# Mutating an antibody Fv against acyl carrier protein

The target is acyl carrier protein from Neisseriales: MSTTLTTIQDLIVEKYGVDRAELLPNRPLSEFGLDSLSQVELLFTVEETFDITISDDRAQVGNLAELTALVDELLEAVALA

The starting Fv, numbered sequentially along each chain, is: VH: QVQLVETGGGLVQPGGSLRLSCEASEITDVPQVDTWVRQAPGKGLEWVSLITLDGNSRLSDSLKGRFTVSRDNSKNTMNLEMNSLRAGDTAVYYCARHTTVDGISSSVWGQGTTVTVSS VL: AIQLTQSPSSLSASVGDRVTITCQATHDIGNDLNWYQQKPGKAPKLLIYDASNLQTGVPSRFSGSGFGTTFTFTISSLQPEDIATYFCHQLIGFTEIFGPGTKVEIK

The two are predicted to dock like this:
Amino acid sequence: MSTTLTTIQDLIVEKYGVDRAELLPNRPLSEFGLDSLSQVELLFTVEETFDITISDDRAQVGNLAELTALVDELLEAVALA
Amino acid sequence: QVQLVETGGGLVQPGGSLRLSCEASEITDVPQVDTWVRQAPGKGLEWVSLITLDGNSRLSDSLKGRFTVSRDNSKNTMNLEMNSLRAGDTAVYYCARHTTVDGISSSVWGQGTTVTVSS
Amino acid sequence: AIQLTQSPSSLSASVGDRVTITCQATHDIGNDLNWYQQKPGKAPKLLIYDASNLQTGVPSRFSGSGFGTTFTFTISSLQPEDIATYFCHQLIGFTEIFGPGTKVEIK
């Protein structure tokens, strides 16, 4: 299990009180209790936590696996810069 | 219920600047996303920007570099700074506040302020 | 990026008629779809949130349904005060997205 995924899961549990058992990587974000406003806040929290910038056209992720892959890609790009 | 009022619209020449303000009637300390949305005459609604209670913000890609959004929680206001205005920016500009409490969503909109960019 | 489309673009119906409007999303958005009413010269007003939940103070003749990519908005018995443009809406990622709207008129 990737460190990125685990970190994001920990953020969601800590900030939103979602049951960790509900945070399956391929489950739609909307289905485990994150409303659209919480998802906006989560995305900003992820940017701050990982020190990355998510472009608007890439911020429309549907599940944690997609978000994790996006974060890992952006972290690799920052490391190469 | 909170009420929103936009101010600062007017007639400007191309290349000019305006500052729009959205004032809320009461302070709320709940999670919220405030947005600017514009509507050109006879057209649909176009998202301009959003800002969270903590001041995290985004602008539409086509407006980055010309517009900025900010909030002043001490005055309960959200502001839109518009620079390098073009004819295509002519619209009614609405502010809106979106909140969700216990799974119940609420959205409140102002009546809008008109920006006209004309030579 | 997610786009919202609506059909029809306009319709004309009699008082008392059932009116149905469809919104399509290009991606699966679950139930994260709202419906707004905008009367001429007025600000938009939220009627339905999360596909099917009626906002406080909205008459029960308004309803919504759907999940995934296809959503339906219904006025069970059209009233004269329902003349407006109706549009679907989503706040997702860092942006708001609006459908193009459906103009509803009385015959």

Every structure and every effect on binding described here comes from computation, and none has been measured.

Design 1. Light-chain I92R/F94S is predicted to destabilize the complex greatly. The phenylalanine lies against target L43, F44, E47, I54 and A59, whereas serine reaches only F44. Light-chain R92 meets target Q60 as isoleucine does. Uncovering the largely hydrophobic patch is the likelier cost, though the mutations are not tested separately. The starting Fv remains the current lead.

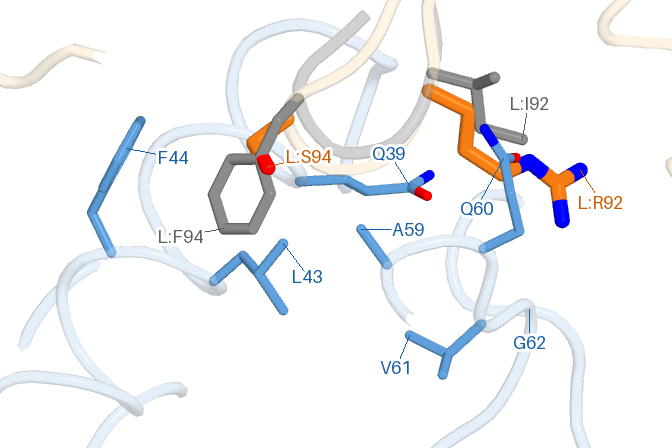
Light-chain I92R/F94S near target L43, F44, A59 and Q60, with old side chains in gray, new ones in orange and target residues in blue. Throughout, dashed lines are the polar contacts of just the one model drawn; the text follows the consensus of the predictions, so the two can differ.

Design 2. With light-chain G30Y/F94A, predicted binding is reduced. The tyrosine finds new contacts with target P28 and G62, but alanine keeps only target F44 from the phenylalanine's patch. The added surface apparently cannot make up for the missing ring, and neither mutation is kept.

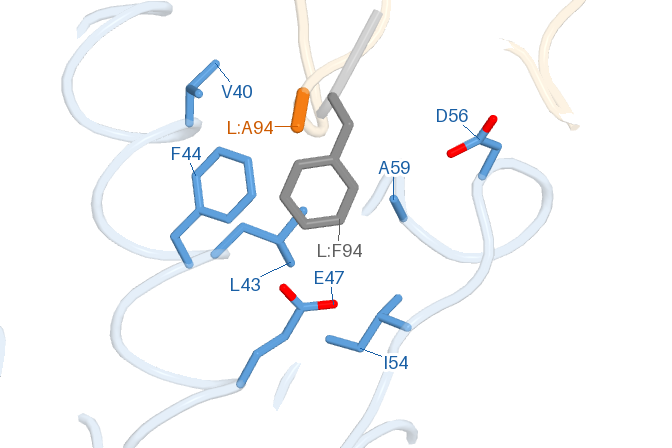
Light-chain F94A beside target L43, F44, E47, I54 and A59.

Design 3. Heavy-chain P31A/V33I leaves predicted binding essentially unchanged. Isoleucine retains valine's contact with target L37 and extends to V40, while alanine, like proline, only grazes the target. The extra hydrophobic contact brings no evident gain in this pairing, so the current lead stands.

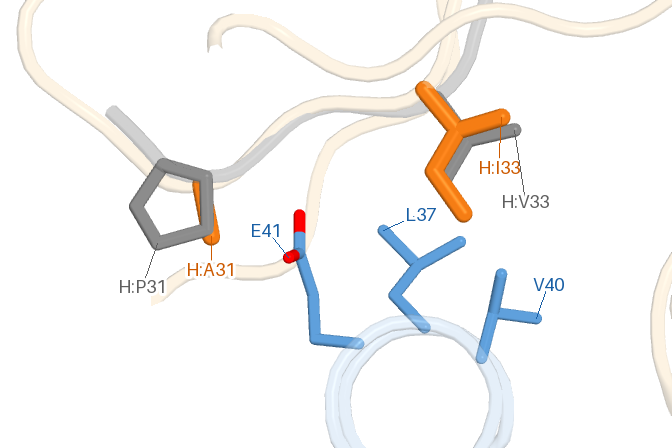
Heavy-chain P31A/V33I with target L37, V40 and E41.

Design 4. Heavy-chain P31K with light-chain I92A is expected to enhance affinity. Where proline hardly reaches the target, lysine forms a salt bridge with D35, rests against L37 and S38, and hydrogen-bonds to S38. Light-chain A92 still contacts target Q60, so the gain probably comes from placing a positive charge by the aspartate. Both mutations enter the current lead.

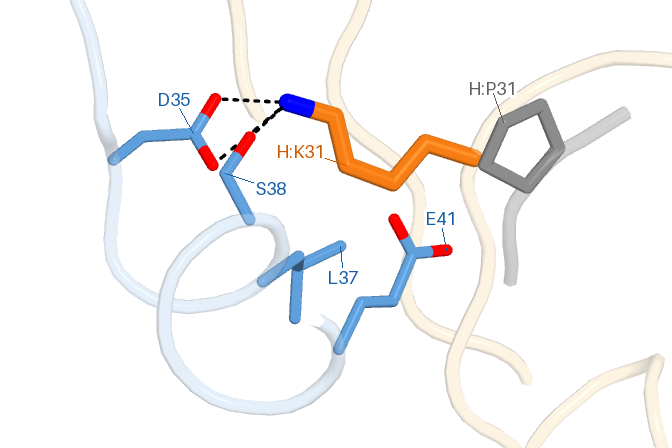
Heavy-chain P31K near target D35, L37 and S38.

Design 5. Heavy-chain T99G/T100E with light-chain T95A is predicted to be harmful. The glutamate puts a negative charge next to target D35, where repulsion is likely, and the alanine gives up threonine's contact with target D56. Glycine skims target L37 as before but may loosen the loop. All three are discarded.

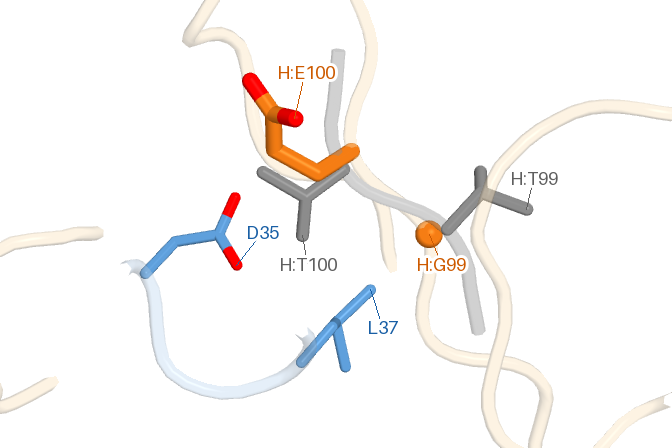
Heavy-chain T99G/T100E beside target D35 and L37.

Design 6. Heavy-chain K31V/L59N with light-chain F94N is expected to reduce affinity. Valine keeps target L37 but loses lysine's bonds to D35 and S38, and heavy-chain position 59 stays peripheral. Light-chain N94 contacts target L43 and F44 and hydrogen-bonds to E47, yet falls short of I54 and A59. Either set of losses could explain the result, and the current lead is retained.

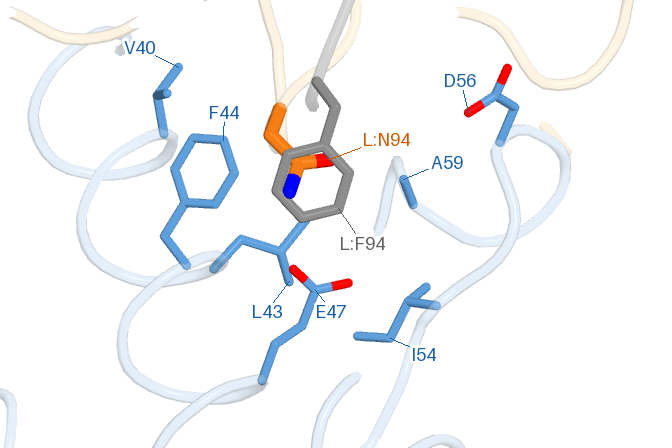
Light-chain F94N with target L43, F44, E47, I54 and A59.

Design 7. Heavy-chain L50Y/T100I is predicted to destabilize the complex. Tyrosine adds target V40 to the existing F44 contact, and isoleucine adds target L37 to D35. Meanwhile, heavy-chain V33 loses target V40 and light-chain A92 loses target Q60. The larger side chains may displace their neighbours, but the contacts give no clear explanation. Neither mutation is carried forward.

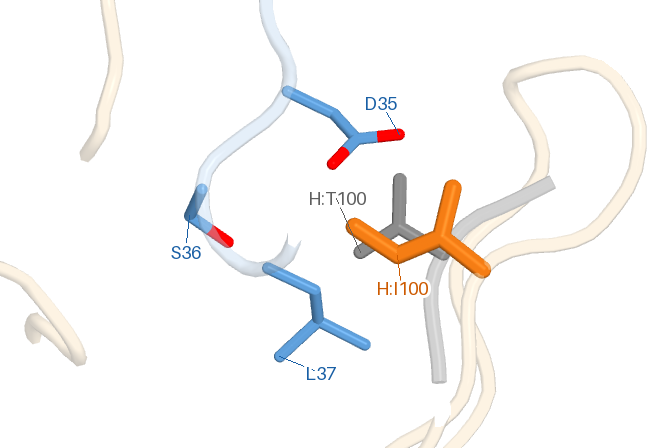
Heavy-chain T100I near target D35, S36 and L37.

Design 8. For heavy-chain T52I with light-chain I97Y, predicted binding is improved. Heavy-chain I52 keeps target F44 and also reaches E41, plausibly giving this helix a better nonpolar cover. Light-chain Y97 just brushes target D56 and Q60. Nearby, heavy-chain L50 gains target V40 and heavy-chain N56 hydrogen-bonds to target E48. The credit belongs to the pair, and this design becomes the current lead.

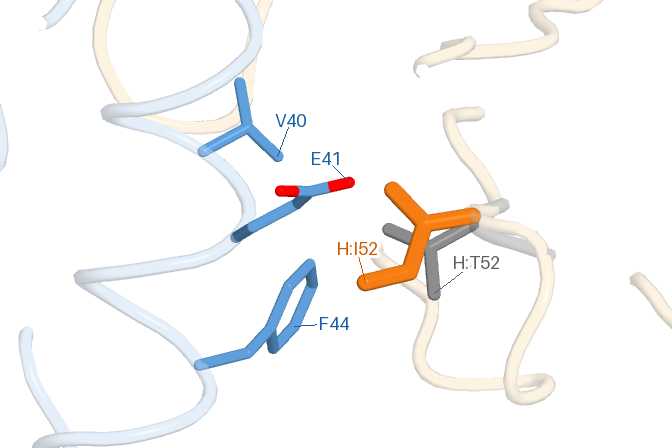
Heavy-chain T52I beside target V40, E41 and F44.

Design 9. Heavy-chain N56R/S57T with light-chain I29A is predicted to stabilize the complex. Arginine preserves the contact with target F44, replaces the hydrogen bond to E48 with a salt bridge, and hydrogen-bonds to T45. This seems to outweigh its closeness to the positive target K15. The other two positions make little or no contact, although indirect effects are possible. All three join the current lead.

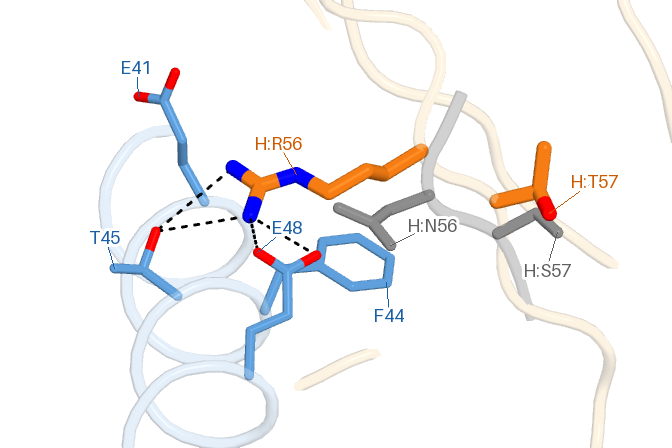
Heavy-chain N56R/S57T with target F44, T45 and E48.

Design 10. Heavy-chain I52T with light-chain F94Y is predicted to be harmless, without clear benefit. Tyrosine keeps all of phenylalanine's contacts and adds hydrogen bonds to target E47 and the backbone of L43 and F44. Threonine, however, loses target V40 and E41. A gain may be cancelling a loss, or both effects may be small. The current lead stays.

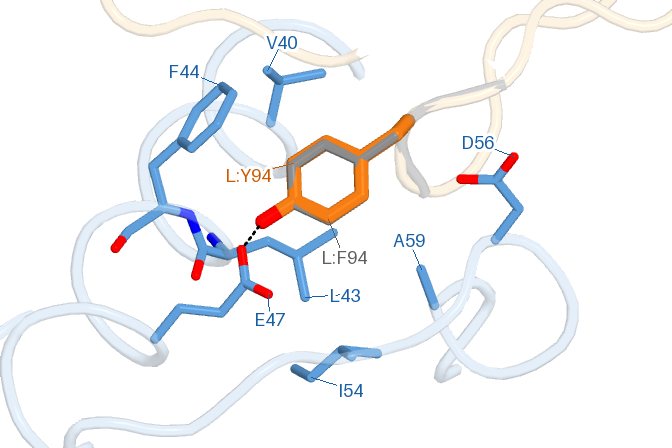
Light-chain F94Y near target V40, L43, F44, E47 and A59.

Design 11. Heavy-chain T100Y with light-chain H27Q/G93W is expected to reduce affinity sharply. Each adds contacts: tyrosine with target D35 and L37, glutamine with the backbone of target Q60, and tryptophan with target L29, L43, A59, Q60 and V61. Yet heavy-chain I52 loses target E41, and heavy-chain R58 loses target F44. Bulk in place of glycine may push the interface out of register. The design is dropped.

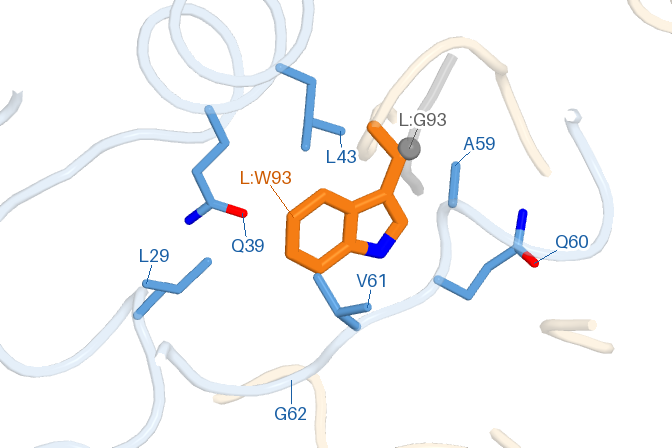
Light-chain G93W among target L29, L43, A59, Q60 and V61.

Design 12. Light-chain F94I/Y97F is predicted to be very harmful. Isoleucine holds target L43 and F44 but loses V40, E47 and A59, suggesting that a branched hydrophobic group cannot stand in for a flat ring. Removing the hydroxyl of light-chain Y97 also removes the hydrogen bond it makes to target Q60 in the current lead. Both mutations are rejected.

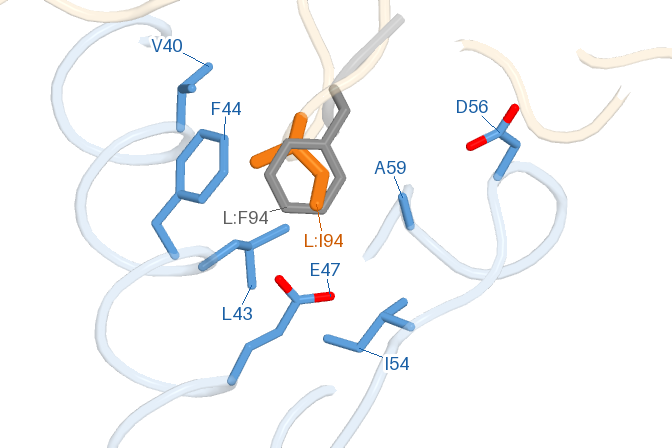
Light-chain F94I beside target V40, L43, F44, E47 and A59.

Design 13. Heavy-chain K31D with light-chain Y97I reduces predicted binding. Aspartate cannot replace lysine's salt bridge to the acidic target D35, and it scarcely reaches L37 and S38. Isoleucine loses the hydrogen bond and most of the contact with target Q60. Both losses plausibly contribute, and the current lead is unchanged.

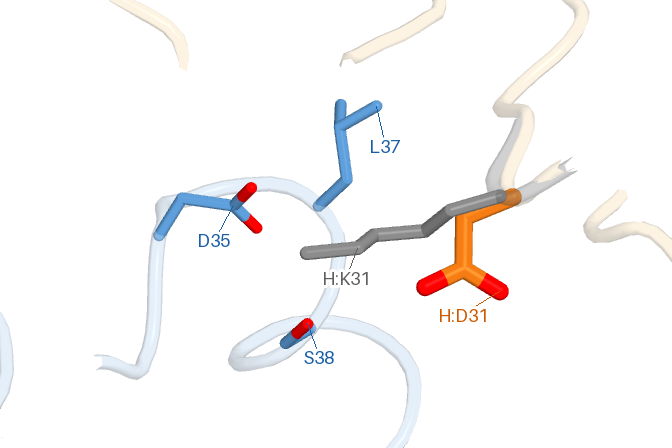
Heavy-chain K31D with target D35, L37 and S38.

Design 14. Heavy-chain L50H with light-chain G93R is predicted to destabilize the complex severely. Leucine sits against target V40 and F44, while the more polar histidine makes no lasting contact. Arginine meets target L43 and A59 and hydrogen-bonds to Q39 and the V61 backbone. Lost hydrophobic cover, crowding at the former glycine, or both may outweigh those bonds. Neither mutation is kept.

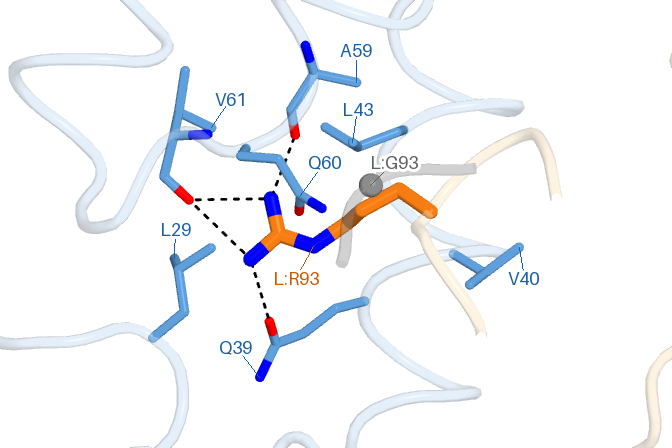
Light-chain G93R near target Q39, L43, A59 and V61.

Design 15. Light-chain D32G/Y97I is expected to reduce affinity. Glycine removes only a glancing contact with target S36. As in design 13, isoleucine forfeits the hydrogen bond to target Q60, and light-chain F94 slips off target V40. The repeated pattern suggests that the tyrosine matters, though it is never changed alone. The current lead holds.

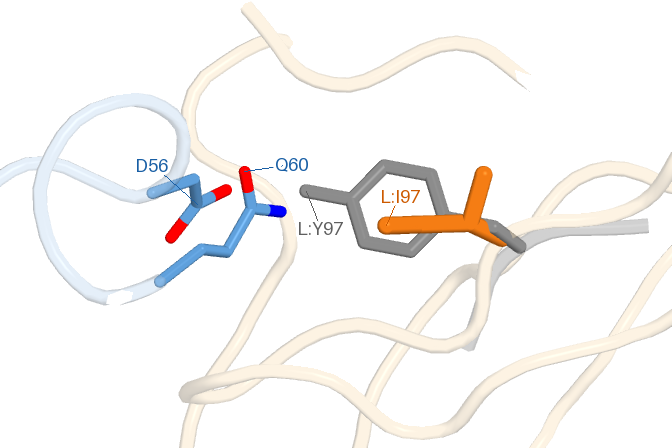
Light-chain Y97I beside target D56 and Q60.

The best overall is design 9, which carries heavy-chain P31K/T52I/N56R/S57T and light-chain I29A/I92A/I97Y. Its predicted binding is greatly improved over the start, and its interface is modelled with confidence.

Its sequence is: VH: QVQLVETGGGLVQPGGSLRLSCEASEITDVKQVDTWVRQAPGKGLEWVSLIILDGRTRLSDSLKGRFTVSRDNSKNTMNLEMNSLRAGDTAVYYCARHTTVDGISSSVWGQGTTVTVSS VL: AIQLTQSPSSLSASVGDRVTITCQATHDAGNDLNWYQQKPGKAPKLLIYDASNLQTGVPSRFSGSGFGTTFTFTISSLQPEDIATYFCHQLAGFTEYFGPGTKVEIK

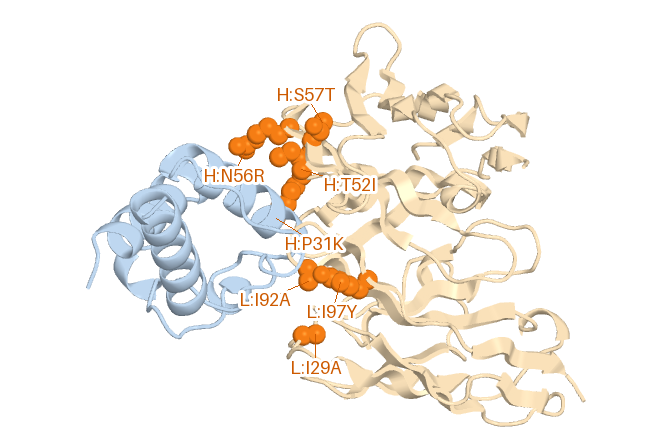
The final complex, with the target in pale blue, the Fv in pale orange and side chains that differ from the start as orange spheres.

Against this target, the predictions favor a hydrophobic centre with positive charges around it. Light-chain F94 and heavy-chain V33, L50 and I52 cover target L37, V40, L43 and F44. Light-chain position 94 appears to need an aromatic ring, with tyrosine tolerated. Around this centre, long basic side chains meet the target's acids: heavy-chain K31 pairs with target D35, heavy-chain R56 with target E48, and heavy-chain R58 with target E47 and D56. Target Q60 takes hydrogen bonds from light-chain Y97 and the backbone of light-chain A92.

Since the mutations come in groups, what to avoid is inferred. The predictions disfavor nonaromatic residues at light-chain 94, bulk at light-chain 93, loss of tyrosine at light-chain 97, histidine or tyrosine at heavy-chain 50, and acids at heavy-chain 31 or 100, near target D35. They tend to favor new contacts that leave the existing centre intact.